Interviewer: What surface does this minibinder cover on its target, an FCP1 homology domain-containing protein?

Designer: A patch of helices and loops, with hydrophobic side chains bordered by mostly acidic ones. Every structure and outcome here is a computed view of the interface, with no laboratory measurement behind it.

Interviewer: The target sequence is: MIKVLLFDLSRTLLFPKDINYKGELNKLHKELSTSANYNFLDHFYLDEEILIYLSDFKNKCNLCIFTSGSIQNAPEIRSRLDEVFERIYSAEEIGFGKKDMESYKFITEDLKVEPREILFVDDSVDNVDTAKSAGLNAITYTSFIKLKEDLEAVLPSN

The 82-residue starting binder is: SRRDRVLSSRFWAKLIETLRRNLRDFRAARRAGEPLRLTGAQRGQLEFIRRVLANHGSPDPRLAAEVARLYREAEAEVERAR

In silico complex, binder last:
């Protein structure tokens, strides 16, 4: 039985406003942060439809984030993330990347659950494969429509 | 109890690596006479390590003790720069 939904942040919940930007959101945020004129919301947005939908699961599951960098700490989004998610993990802070099973072992132990009780959602197939190798349930994020289908298939109504 | 959640020795060793890297940076800035400016990553790492020390155990208590020692040294460098 799934007790934890564990979400990537970049390109799963947080998106670039420039649809042509194909780079890493954490890298762009870090680069822009050296400028006094940087306005975070000119470059990034949280997908509120996803967040509202996920909030409906708070009575069934513990909602958590596992992100790679530090963009989750931007003040423009952090309060909103804290409203929805109980815990936010960062690979950069942990010291093991999303392609290292140690990250998932730590998260599992910190949440006091079994690996099979976590459903990990990430846009990277490689990250999803690593989570599966660590014993987690995992799916690839491709769209909000697909996410809804996948969550409804995994989370029993009773 | 904080001993209920024991993390691997490899995990504790990684925290030592992180703290030693941060201390190298902090001490280099002080020797150069530069203001200490924590990156977002460094700030997050120190907060994370503080929480790990409060909530998790080590199968080898010498690793946890070394992390605690290095953490106190890192905090002292940050405090000295204020």

Each step changes the parent, meaning the best binder so far. The first pairs R5H with F11L. The binder's loop residue R5 lies against the target's like-charged K112, and F11, in its first helix, against target I94, F96 and F106. Does the complex strengthen or weaken?

Designer: Neither, by prediction, so the parent stays. H5 only grazes target E109, while L11 keeps the same partners, suggesting that a smaller hydrophobic side chain can serve there.

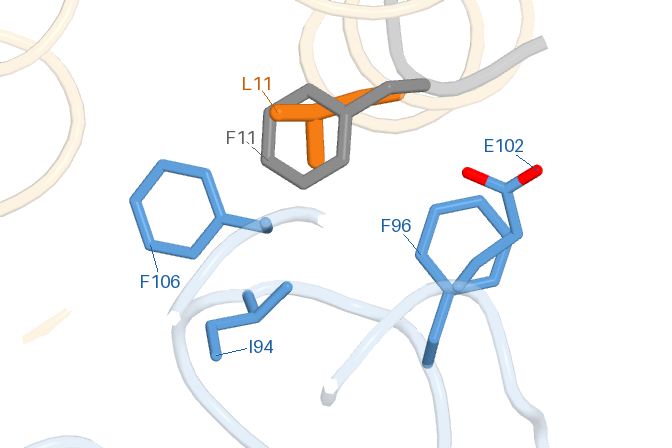
F11L beside target I94, F96 and F106, with the old side chain gray, the new one orange and target residues blue. The close-ups each come from a single predicted structure, whose polar contacts are dashed; the text follows the consensus of the predictions, so the two can differ.

Interviewer: In a binder loop, H56 touches target F106 and D110, hydrogen-bonding to the latter. Does H56F bind less or more avidly?

Designer: More avidly, as modelled, and it becomes the parent. F56 touches both residues without the hydrogen bond. A less polar ring beside F106 probably more than repays that loss.

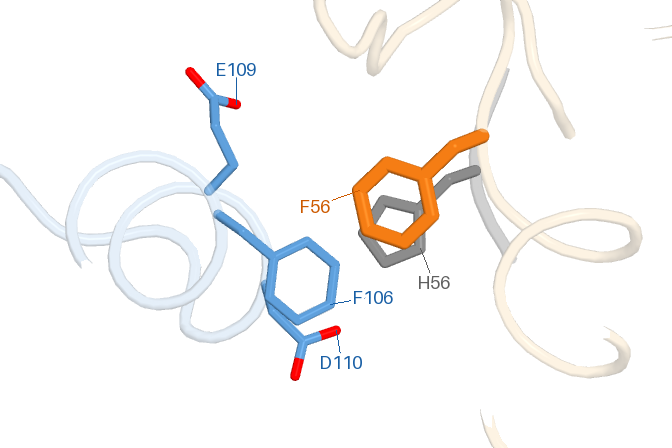
H56F with target F106, E109 and D110.

Interviewer: Suppose we swap in L7M and R10E. Loop residue L7 rests on target F106, while R10, in the first helix, rests on target F96 and forms a salt bridge with D100. An upgrade?

Designer: No, a predicted downgrade. M7 and E10 keep the aromatic contacts, but the salt bridge goes. Placing an acid near target D100 and E102 is the likely cost, though the changes aren't separated.

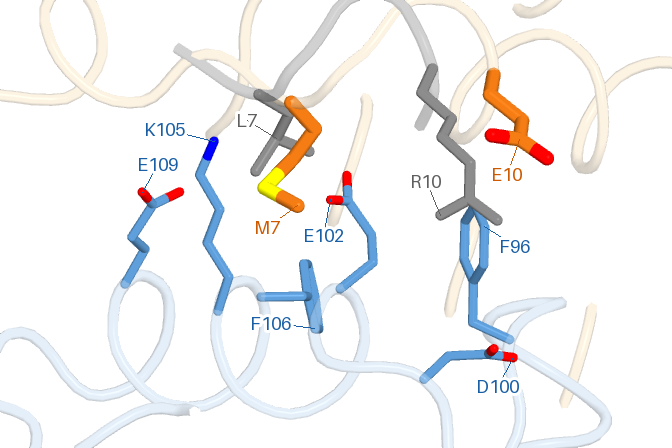
L7M and R10E with target F96, D100, E102 and F106.

Interviewer: Next are Q45V, F48R and F56V. In the second helix, Q45 hydrogen-bonds to the target's E92 backbone and touches E93, while F48 covers target E93, I94 and F106. F56 meets target F106 and D110. Is affinity lost or gained?

Designer: Predicted affinity falls sharply, and the binder has no reliable placement. Removing two rings and a hydrogen-bonding amide plausibly strips away too much, but I can't apportion the blame.

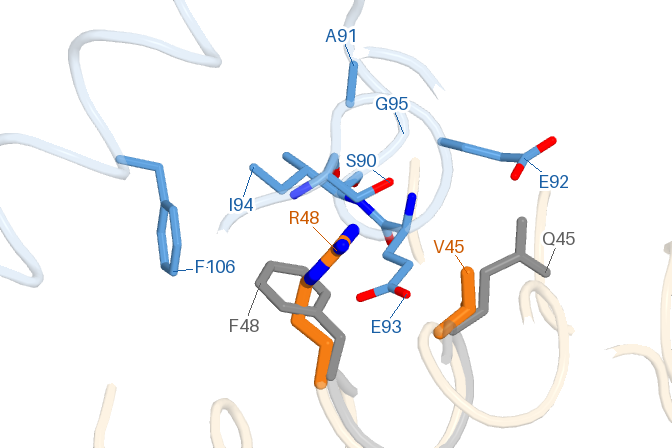
F48R and Q45V laid onto the earlier design's pose, near target E92, E93, I94 and F106.

Interviewer: How do R10H and A41G affect the bound state? R10 has its bridge to target D100, and A41, in the second helix, touches target E92.

Designer: The modelled bound state is destabilised. H10 contacts target F96 and E102 without a salt bridge, and G41 only brushes S70, E92 and E93. Both the lost charge and glycine's tendency to loosen helices could matter.

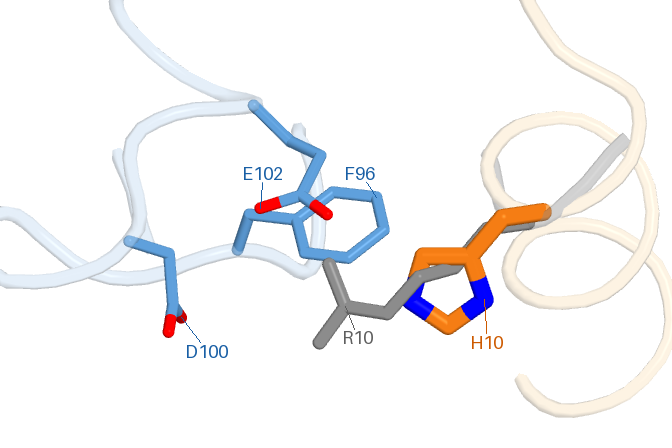
R10H with target F96, D100 and E102.

Interviewer: With R5 on target K112 and L7 on target F106, are R5Q and L7I expected to enhance or reduce affinity?

Designer: They're expected to do neither, so the parent stands. Q5 touches K112 and hydrogen-bonds to the target's E109 backbone, and I7 stays on F106. Removing the like-charge pairing brings no evident reward.

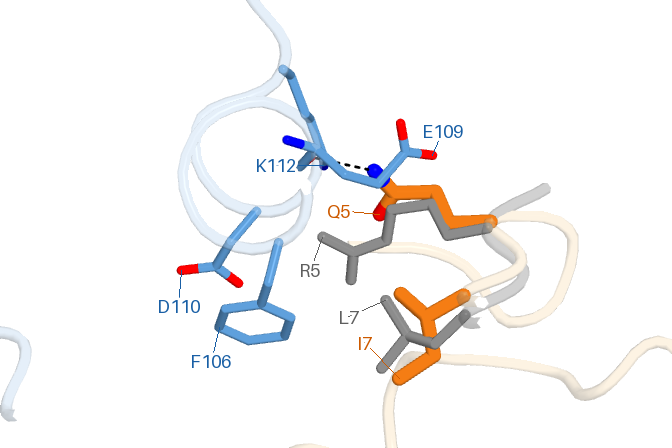
R5Q and L7I with target F106, E109 and K112.

Interviewer: Does R5Y alone, replacing that arginine beside target K112, strengthen or weaken the complex?

Designer: It greatly weakens the predicted complex, leaving its arrangement uncertain. Since histidine and glutamine seem tolerated, a large aromatic ring may suit this charged edge poorly. No contacts confirm that.

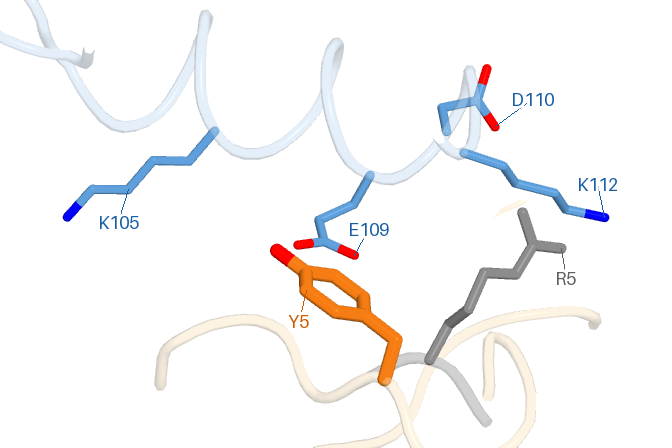
R5Y with target K105, E109, D110 and K112.

Interviewer: Take R5F with F11L, again replacing the neighbours of target K112 and of target I94, F96 and F106. Less or more avid?

Designer: Far less avid in the prediction, with no dependable binding position. F11L was tolerated alongside H5, so suspicion falls on F5, which resembles the tyrosine.

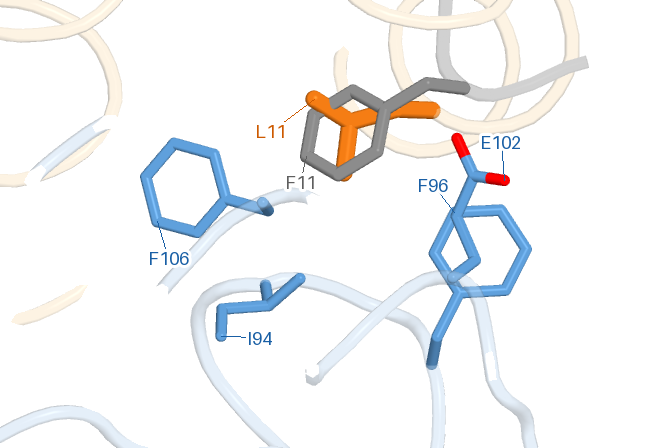
F11L with target I94, F96, E102 and F106.

Interviewer: K14, in the first helix, lies along the target's G95 and F96 loop. Would K14R be an upgrade?

Designer: More of a wash, computationally, and it isn't kept. R14 retains both contacts and hydrogen-bonds to the G95 backbone. That bond may merely replace one with water.

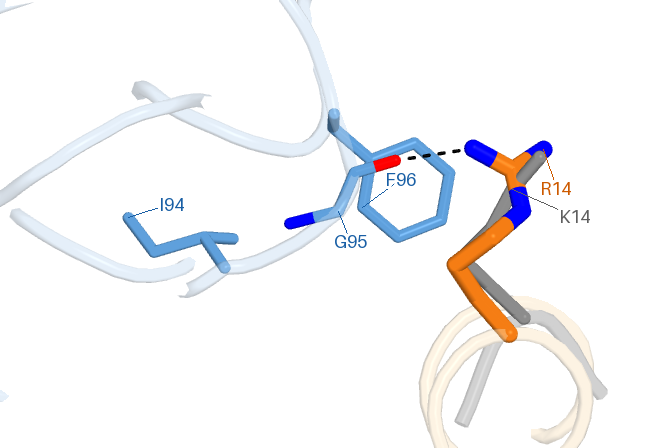
K14R with target I94, G95 and F96.

Interviewer: Now Q45N and F48Y. Q45 reaches the target's E92 backbone, and F48 covers target E93, I94 and F106. Does affinity rise or fall?

Designer: It is predicted to fall steeply, and no convincing complex emerges. Asparagine may be too short for the backbone bond, and tyrosine adds a hydroxyl that needs accommodating. Either could contribute.

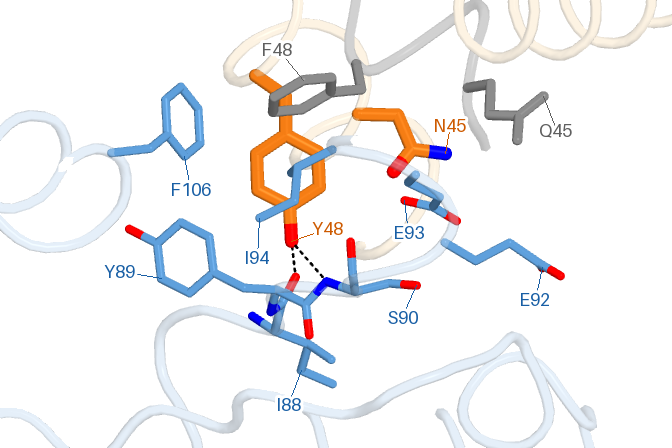
F48Y and Q45N with target E92, E93, I94 and F106.

Interviewer: What do K14R and F56V do to the bound state, given K14 on target G95 and F96, and F56 on target F106 and D110?

Designer: They strongly destabilise it in the model, which can't place the binder with confidence. K14R alone was neutral, implicating F56V. Valine probably lacks the reach and flat face of either ring tried there.

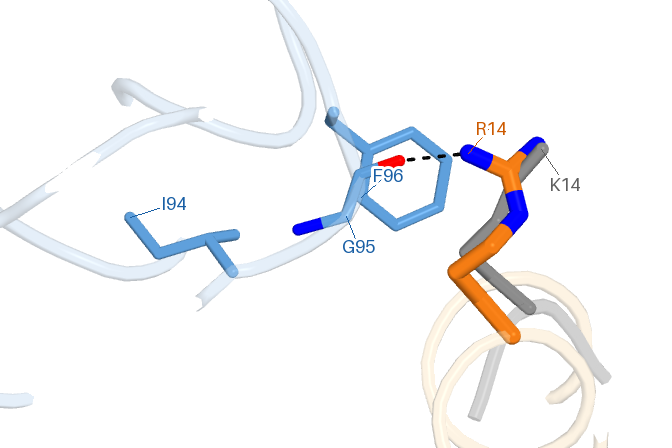
K14R with target I94, G95 and F96.

Interviewer: Is R10S expected to enhance or reduce affinity? It replaces the arginine contacting target F96 and D100.

Designer: It's expected to reduce it. S10 scarcely reaches target F96 or E102, and the bridge is gone. This isolated change supports the idea that position 10 needs length and positive charge.

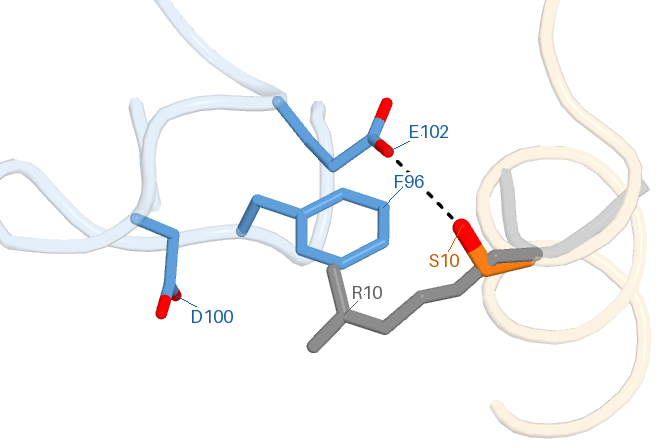
R10S with target F96, D100 and E102.

Interviewer: Consider L7I with F11L. L7 touches target F106, and F11 touches target I94, F96 and F106. Stronger or weaker?

Designer: Stronger, as predicted, giving a new parent. Both keep their partners, and binder R10 now also lies against target E102. The pair may settle more snugly, but neither change earns the credit alone, and each appeared earlier in a neutral step.

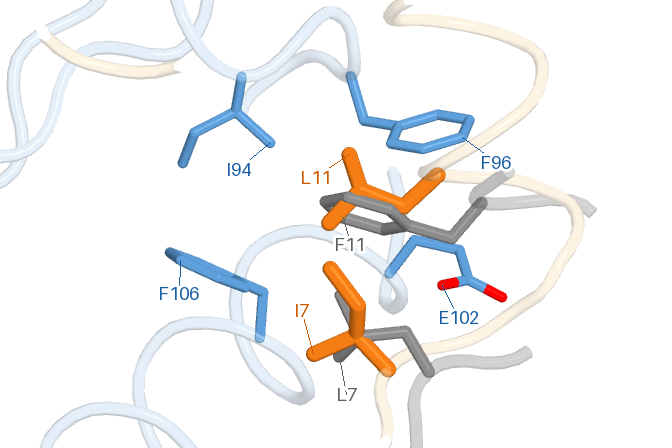
F11L and L7I with target I94, F96, E102 and F106.

Interviewer: Loop residue V6 just grazes target E109, while F48 sits on target E93, I94 and F106. With V6G and F48W, is binding less or more avid?

Designer: Much less avid, as computed. G6 skims target K105 and E109. W48 keeps I94 and F106, exchanging E93 for Y89 and D110. Meanwhile, binder L11 loses target I94, and binder K14 loses target G95. The larger ring may pry the first helix away, though glycine could also loosen the loop.

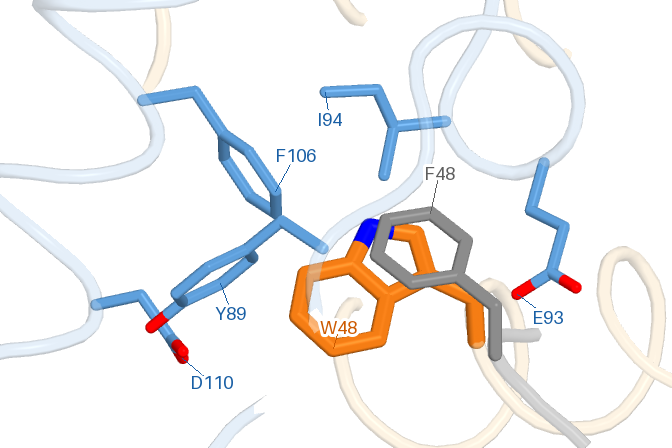
F48W with target Y89, E93, I94, F106 and D110.

Interviewer: Suppose we introduce S8I, L15A and F48Y. Loop residue S8 hydrogen-bonds to target E102, L15 in the first helix brushes target E93 and I94, and F48 covers those two and F106. An upgrade?

Designer: No, a modelled downgrade, and the binder shifts. I8 meets target K105, A15 has no steady contact, and Y48 adds target Y89 and backbone hydrogen bonds to I88 and S90. Binder D4 gains a salt bridge to K105, but I7 leaves target F106 for M101 and E102, and R5 loses a bond to the target's E109 backbone. The new contacts apparently don't repay those lost.

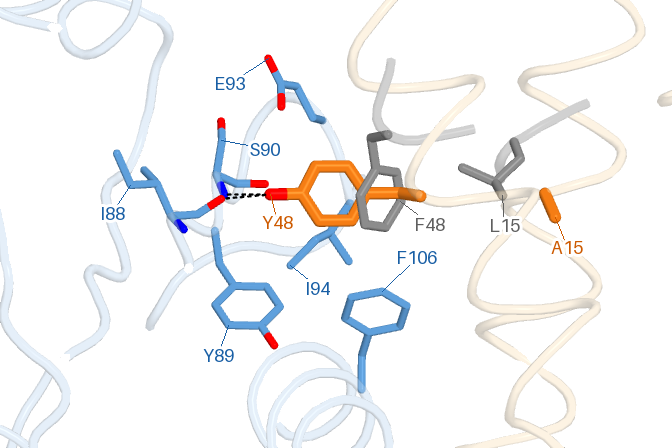
F48Y and L15A with target I88, Y89, S90, E93, I94 and F106.

Interviewer: How about V6I, K14R and L15Q? V6 lightly touches target E109, K14 lies on target G95 and F96, and L15 brushes target E93 and I94. Is affinity lost or gained?

Designer: Predicted affinity is gained, and all three are kept. R14 and Q15 hydrogen-bond to the target backbone at G95 and I94, respectively. I6 makes no lasting contact, and binder L11 loses I94. The neighbouring bonds may secure the helix together, but K14R alone was neutral and the other changes weren't isolated.

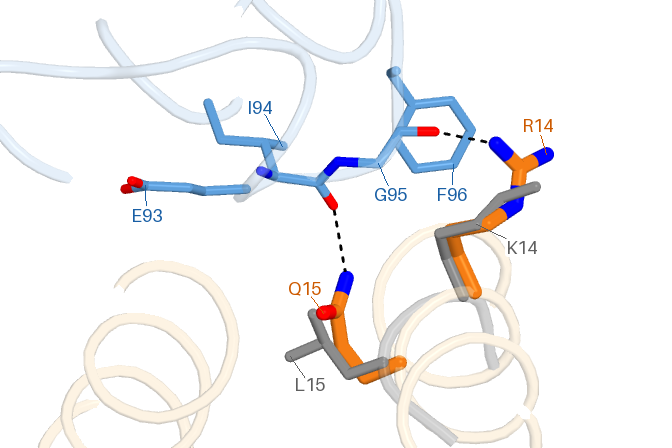
K14R and L15Q with target E93, I94, G95 and F96.

Interviewer: Which design is best overall?

Designer: That one, carrying V6I, L7I, F11L, K14R, L15Q and H56F. It has a confidently modelled interface and is predicted to bind far better than the start.

Its sequence is: SRRDRIISSRLWARQIETLRRNLRDFRAARRAGEPLRLTGAQRGQLEFIRRVLANFGSPDPRLAAEVARLYREAEAEVERAR

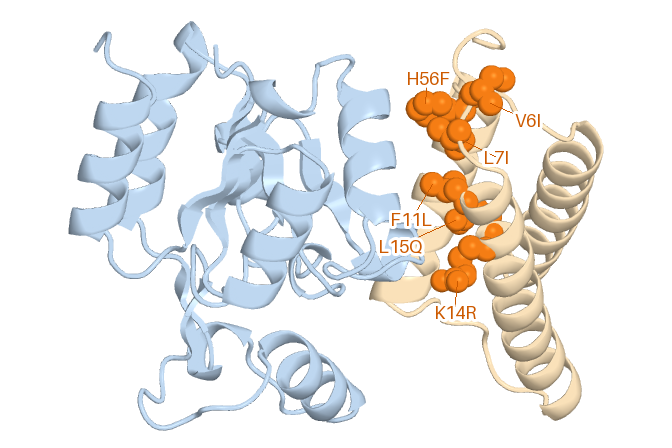
The final complex, with the target pale blue, the binder pale orange and side chains that differ from the start as orange spheres.

Interviewer: So what does this target want from a binder?

Designer: The predictions favor hydrophobic cover around target F106, supplied by binder I7, L11, F48 and F56, with L11 also on target F96 and F48 on target I94. Around that core, they favor binder R10 bridging to target D100 and E102, and hydrogen-bond donors at 14, 15 and 45 facing the target backbone. Binder S8 and R51 also pair with target E102 and D110, respectively, though neither is tested alone.

They disfavor large aromatics at binder position 5, losing arginine at 10, and valine at 56. Every variant replacing F48 also fares worse, always alongside other changes, so phenylalanine remains the safest choice there.